The binder covered a patch of β-sheet and its flanking loops on a peptidase M15A C-terminal domain-containing protein from Burkholderiales. The strands presented a hydrophobic isoleucine and phenylalanine alongside polar side chains, while the loops carried a glycine-rich stretch, a glutamate and several arginines. All structures and binding outcomes here were predicted by a computer model, and none was measured.

Target sequence: MKLTEHFTLQEFLYSDTAGRHGINNVPPDNSPVYANLRKLAETLEQVRTLFGLPVHINSGYRCPALNKAVGGVRNSAHLAGLAADIRIDGIAPHDVTRRITASDLAFDQCIDEGTWTHLSIDPRMRRQVFRAGS

Starting minibinder, 94 residues: QLPLWESLSEEELEEVRRLMRAAAARARSETPEERRREMSMSDFVELLGERLAEELRRHGSPRLARLDSWDALSVFARNLSGEFAEAYRVFRAR

In silico complex, binder last:
């Protein structure tokens, strides 16, 4: 199911870890997660436009079982469908994070994880930026 | 009207810095080593925010004691980002 021009629901639900553990990573029917994922897809469309390149989603929505399996915390934005861990081929995560944070794109958190960029859209839109290190 | 976390004094910021160190130490002691090694920075940020809000509630001055985990993270992200990277590195260390 397409959420936006370039992003499908399945791209946000896919997880290598879920596959390895036999976890069905699907939000409950009528969950607010679906509306949140549409908003997240709209945000990733802006990221795609900023870079002019495809955006790969390593992790989007995490169901409670998946969140436990990856060592996630109870209040992770991934549980609500408000965060995506992304990569852009040919651009280091440090540079992905830097260019997003230098832009006018609205976000709540943008974190350089070292091997991916974590981007979240909690409604507060606090523009919090964190880095793993220099 | 600015939110509380945007209007802290230098003394209040130093108080947040001290209590952040206590919160990070508590988060580390409460989290098994296996989980600490696997925890992403984004998950650590949320855990630290919760522990910092608890430290501020128990030990902070009256203004600071009213910050919730989200506000505490905002103070931290805006003013203490270099200390965050160090806290995360220590949190994951053996």
């Amino acid at each position: 199911m397409k959420l936006t021009e370039h992003f499908t629901l399945q791209e946000f639900l896919y997880s290598d870890t879920a596959g390895r553990h036999g976890i069905n990573n699907v939000p409950p029917d009528n969950s607010p997660v679906y509306a949140n994922l549409r908003k997240l897809a709209e945000t990733l469309e802006q990221v795609r436009t900023l870079f002019g390149l495809p955006v790969h989603i390593n992790s989007g929505y995490r169901c409670p079982a998946l969140n436990k399996a990856v060592g996630g915390v109870r209040n992770s934005a991934h549980l609500a469908g408000l965060a995506a861990d992304i990569r852009i081929d040919g651009i280091a995560p440090h540079d992905v994070t830097r260019r997003i944070t230098a832009s006018d794109l609205a976000f709540d958190q943008c974190i350089d994880e070292g091997t991916w960029t974590h981007l979240s859209i909690d409604p507060r839109m606090r523009r919090q930026v964190f880095r793993a290190g220099s | 009207q600015l939110p509380l976390w945007e209007s802290l004094s230098e003394e209040e910021l130093e108080e947040v810095r001290r209590l952040m160190r206590a919160a990070a130490a508590r988060a580390r002691s409460e989290t098994p080593e296996e989980r600490r090694r696997e925890m992403s920075m984004s998950d650590f940020v949320e855990l630290l925010g919760e522990r910092l809000a608890e430290e501020l509630r128990r030990h902070g001055s009256p203004r600071l004691a009213r910050l919730d985990s989200w506000d505490a993270l905002s103070v931290f992200a805006r003013n203490l980002s270099g200390e965050f990277a160090e806290a995360y590195r220590v949190f994951r260390a053996r």

The binder met this surface mainly through its third and fourth helices. Helix 3 lay against target Val73, Ile111 and Glu113, helix 4 ran past target Arg124, Arg126 and Gln128, and both touched target Phe130.

The first mutant combined Met39 to His with Phe84 to Asp and ranked far lower than the start. Binder Met39, in a loop, had grazed target Gly71 and Val73, while Phe84 in helix 4 had rested on target Phe130. The model could not place the mutant reliably. A carboxylate beside an aromatic ring was a plausible liability, but the mutations were not tested separately.

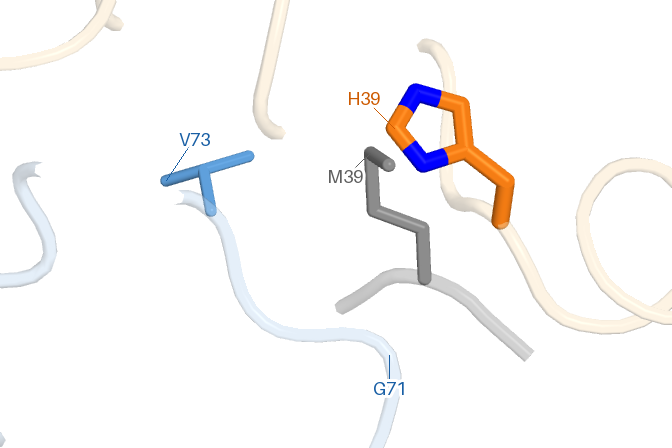
Binder Met39 to His near target Gly71 and Val73, with the mutant laid onto the earlier pose, the old side chain gray, the new one orange and target residues blue. Only one of the repeated predictions is pictured each time, with dashes for its possible hydrogen bonds; a bond that most other predictions lack is treated as absent in the text.

Met41 to Gln with Asp71 to Glu was predicted to impair binding. In helix 3, Met41 had nestled among target Ile111, Phe130, Arg131 and Ala132; in helix 4, Asp71 had formed a salt bridge with target Arg124. No dependable pose emerged, and either the added polarity at 41 or the longer acid at 71 could have been responsible.

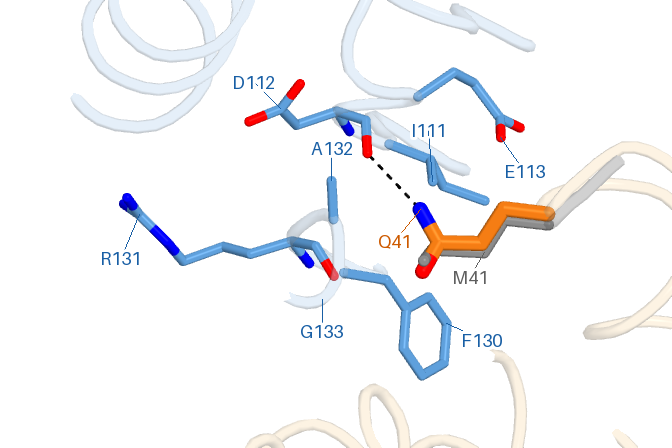
Binder Met41 to Gln beside target Ile111, Glu113, Phe130 and Ala132.

Asp43 to Leu gave a poorer predicted binder. This helix 3 aspartate had paired with target Arg62, lain against Gly72 and Val73, and hydrogen-bonded to the Val73 backbone. The new arrangement was uncertain, but a bulkier, nonpolar side chain probably sat badly beside a charge and exposed backbone.

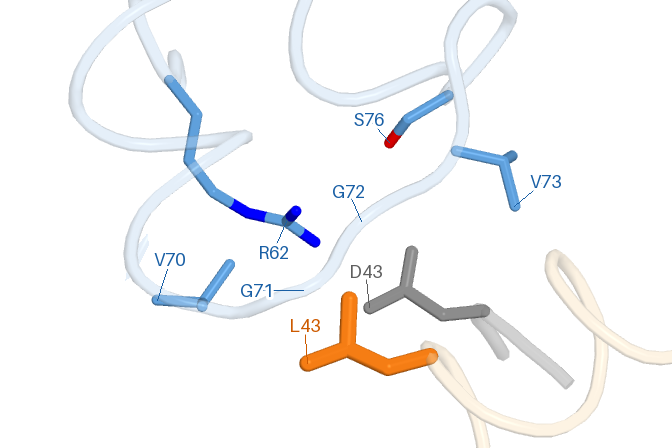
Binder Asp43 to Leu with target Arg62, Gly72 and Val73.

Met39 to Tyr ranked lower than the parent sequence. The loop methionine had only brushed target Gly71 and Val73, and the mutant could not be positioned with confidence, so the contacts did not explain the drop.

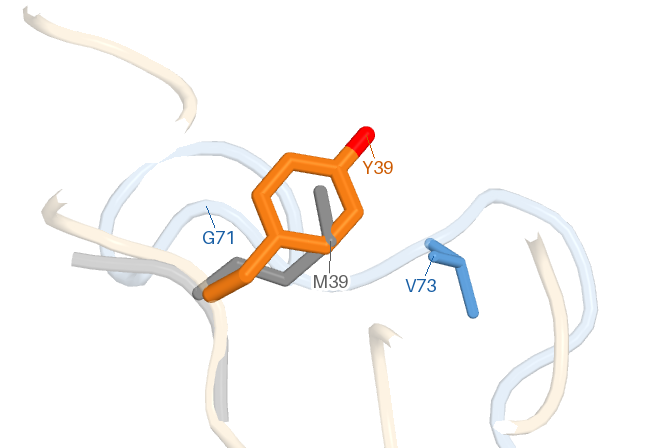
Binder Met39 to Tyr near target Gly71 and Val73.

With Ser74 to Tyr, the design was less likely to bind, by the model. The helix 4 serine had hydrogen-bonded to target Gln128. Tyrosine carries its hydroxyl much farther out and may not have fitted, though there was no trustworthy pose to check.

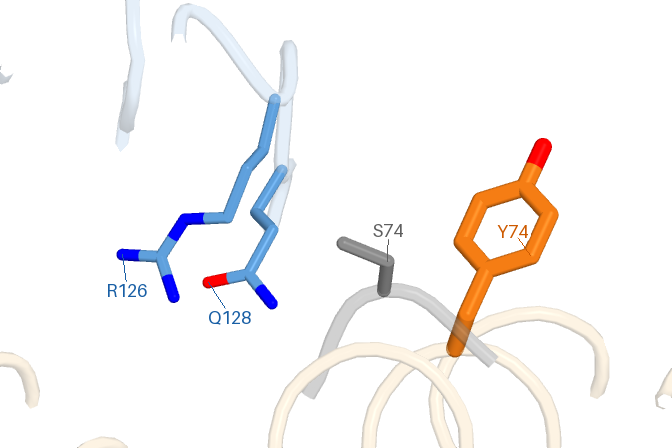
Binder Ser74 to Tyr beside target Arg126 and Gln128.

Trp70 to Ser ranked far higher. The helix 4 tryptophan had leaned on target Asp122 and Arg126, with a backbone hydrogen bond to the latter. Serine gave up the packing but still hydrogen-bonded to Arg126, suggesting that a small polar group suited this charged loop better than a bulky indole. This mutant became the parent sequence.

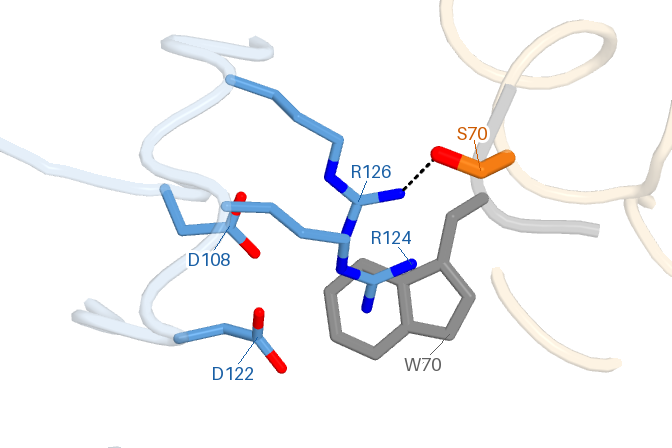
Binder Trp70 to Ser with target Asp122, Arg124 and Arg126.

Ala85 to Thr was predicted to be harmful. The helix 4 alanine had scarcely reached target Arg131, whereas threonine hydrogen-bonded to its backbone. Elsewhere, binder Arg35 lost its hydrogen bond to the backbone of target Gly72, so the new contact may have come at the price of a shifted fit.

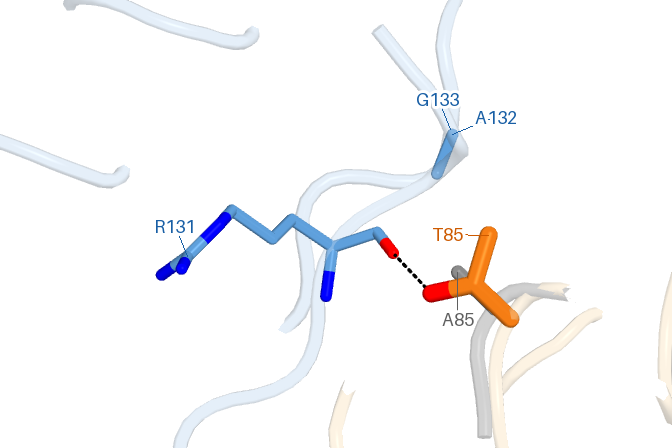
Binder Ala85 to Thr near target Arg131, Ala132 and Gly133.

Glu46 to Asp made a much poorer predicted binder. From helix 3, glutamate had touched target Val73 and Asn75 and hydrogen-bonded to Gln109. Aspartate kept only the Val73 contact, and binder Asp43 lost its bond to that residue's backbone. With the charge unchanged, the likely problem was shorter reach.

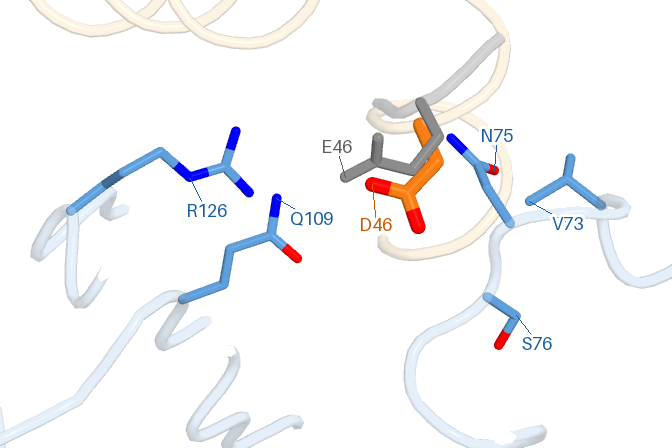
Binder Glu46 to Asp with target Val73, Asn75 and Gln109.

Ser70 to Asp ranked far lower. In place of serine's hydrogen bond to target Arg126, aspartate formed salt bridges with Arg124 and Arg126 and packed against Arg124. These apparently favorable contacts did not account for the result, although surface salt bridges often fail to repay the cost of stripping water from their charges.

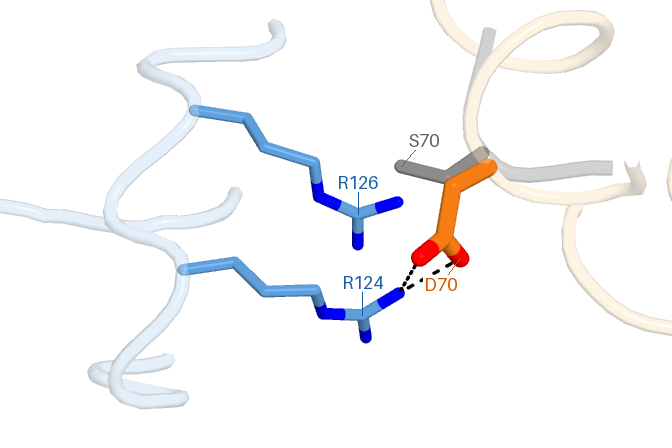
Binder Ser70 to Asp beside target Arg124 and Arg126.

Together, Ser42 to Thr and Val45 to Tyr, both in helix 3, were predicted to impair binding severely. Threonine kept serine's hydrogen bonds to target Glu113 and its contact with His118, and also touched Ile111. Valine had rested on target Phe130; tyrosine additionally reached Ile111 and hydrogen-bonded to Gln128, which lost its bond to binder Ser74. Crowding over the sheet seemed plausible, but neither mutation could be singled out.

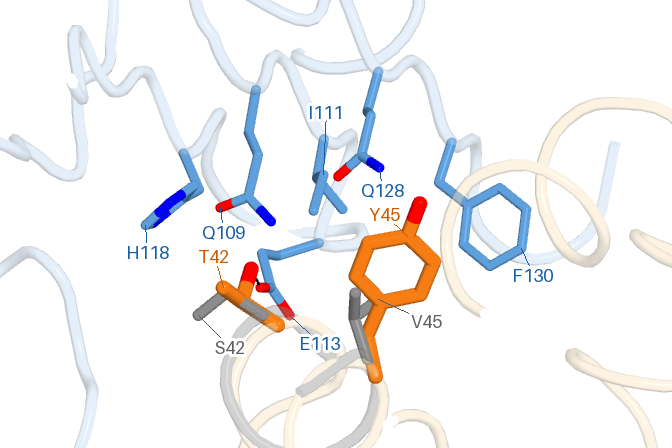
Binder Ser42 to Thr and Val45 to Tyr with target Ile111, Glu113, His118, Gln128 and Phe130.

Phe84 to Val was predicted to improve binding. Unlike the phenylalanine, which had lain on target Phe130, valine made no persistent target contact. Binder Ser70 gained a hydrogen bond to target Arg124, and binder Tyr88 settled against target Ala132. Meanwhile binder Met41 left target Arg131, and binder Glu50 and Ser74 lost their bonds to target Asn75 and Gln128, respectively. The smaller, still nonpolar side chain perhaps let helix 4 reseat itself, and it was carried forward.

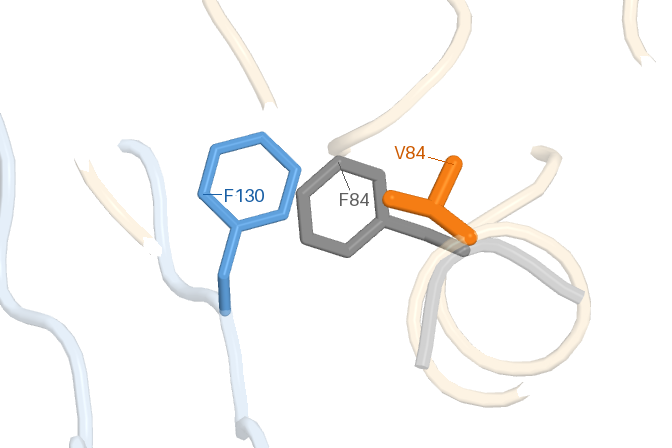
Binder Phe84 to Val near target Phe130.

Met41 to Asp left the design far less likely to bind, by the model. Methionine had covered target Ile111, Phe130 and Ala132 while its backbone bonded to Glu113. The mutant had no reliable pose, consistent with the cost of burying a charge against a hydrophobic patch.

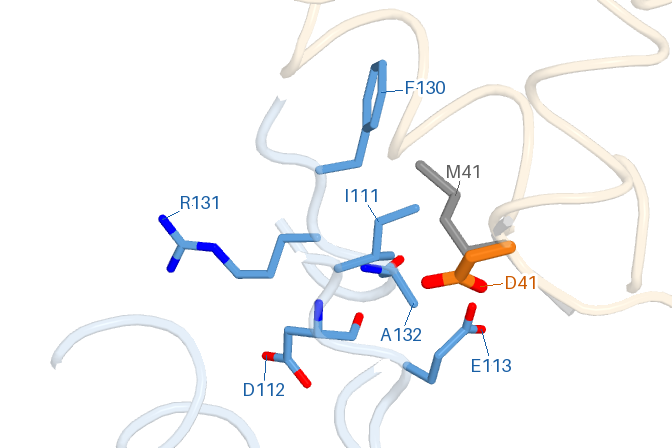
Binder Met41 to Asp, laid onto the earlier pose, with target Ile111, Glu113, Phe130 and Ala132.

Met41 to Leu with Leu73 to Thr produced a better predicted binder. Leu41 kept methionine's contacts and added target Arg131. In helix 4, Leu73 had only skimmed target Gln109, Arg126, Gln128 and Phe130, whereas threonine hydrogen-bonded to Arg126 and Gln128. Binder Ser74 also regained its bond to target Gln128, and binder Val84 met target Phe130. Each new side chain seemed suited to its surroundings, but the credit could not be divided. Both entered the parent sequence.

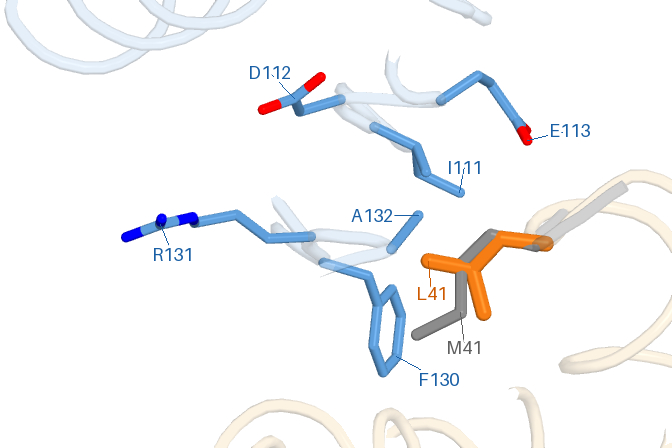
Binder Met41 to Leu beside target Ile111, Phe130, Arg131 and Ala132.

Thr73 to Tyr was predicted to be very harmful. The ring lay against target Gln128, but threonine's hydrogen bonds disappeared, as did those from binder Glu46, Ser70 and Ser74 to target Asn75, Arg124 and Gln128, respectively. New packing of binder Glu38 on target Val70 and binder Ser81 on target Phe130 suggested that the bulky ring had nudged the binder off its polar partners.

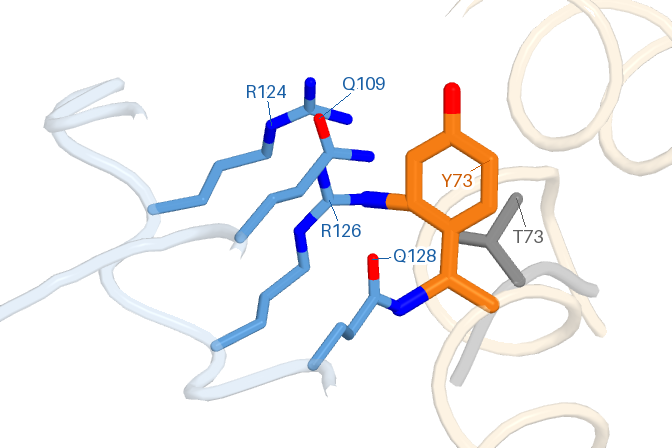
Binder Thr73 to Tyr with target Gln109, Arg124, Arg126 and Gln128.

Arg89 to Glu was predicted to be harmless, ranking about level with the parent sequence, and was not kept. Either side chain at this helix 4 position merely grazed target Gly133, probably too peripheral a contact for charge to matter, although binder Tyr88 did lose its packing on target Ala132.

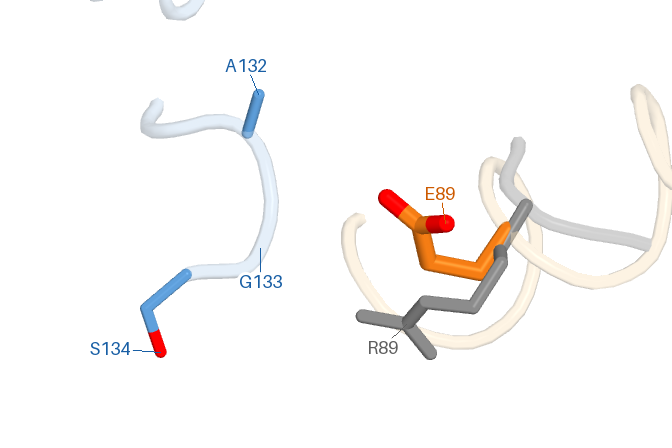
Binder Arg89 to Glu near target Ala132, Gly133 and Ser134.

The Phe76 to Val mutant ranked lower. Both side chains reached target Phe130 from helix 4, but with valine, binder Thr73 lost its hydrogen bond to target Arg126. The aromatic ring may have filled the space better and steadied the neighboring turn of helix.

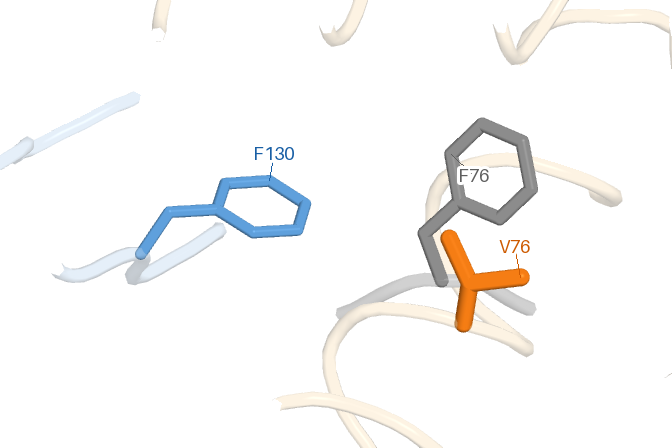
Binder Phe76 to Val beside target Phe130.

Asp43 to Ser left predicted binding essentially unchanged, and the parent sequence kept its aspartate. Serine still touched target Val73 but gave up the bond to its backbone, the Gly72 contact and the Arg62 salt bridge. Those interactions therefore looked dispensable, and leucine's earlier penalty more likely reflected its bulk or hydrophobicity.

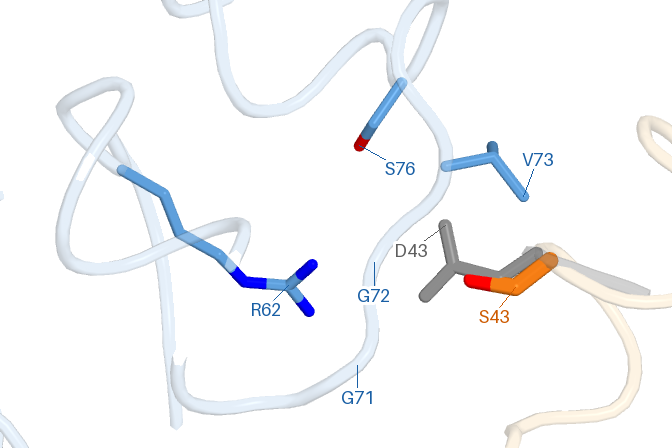
Binder Asp43 to Ser with target Arg62, Gly72 and Val73.

The best design overall carried Trp70 to Ser, Phe84 to Val, Met41 to Leu and Leu73 to Thr. It ranked far higher than the start, and its interface was modelled with confidence.

Final sequence: QLPLWESLSEEELEEVRRLMRAAAARARSETPEERRREMSLSDFVELLGERLAEELRRHGSPRLARLDSSDATSVFARNLSGEVAEAYRVFRAR

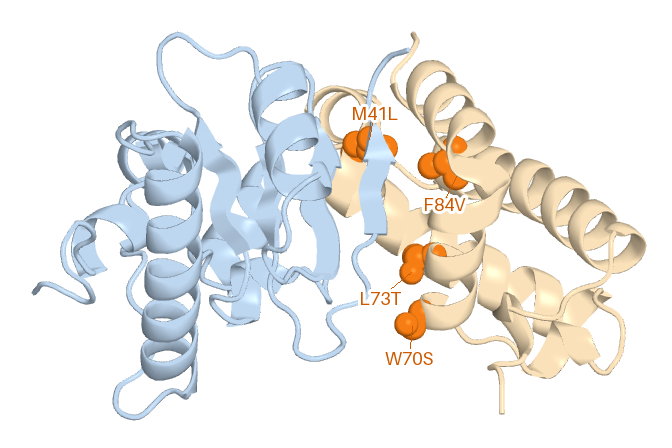
The final complex, with the target pale blue, the binder pale orange and side chains that differ from the start as orange spheres.

The predictions favored a nonpolar center over target Ile111 and Phe130, built from binder Leu41, Val45, Phe76, Ala77 and Val84. Position 41 did best with a hydrophobic side chain, and the preferred size varied by site: phenylalanine ranked above valine at 76, but below it at 84. Around that center they favored well-fitted hydrogen bonds, with binder Ser42 meeting target Glu113 and His118, and a full-length glutamate at 46 reaching target Asn75 and Gln109. Small, neutral hydroxyl residues at binder 70, 73 and 74 suited the edge formed by target Arg124, Arg126 and Gln128, while binder 43 accepted aspartate or serine.

They disfavored large aromatics along that polar edge or tyrosine at binder 39, aspartate at 41, 46 or 70, leucine at 43 and threonine at 85. An added salt bridge or hydrogen bond did not by itself make a better predicted binder; side chains that matched the local space and polarity appeared to matter more.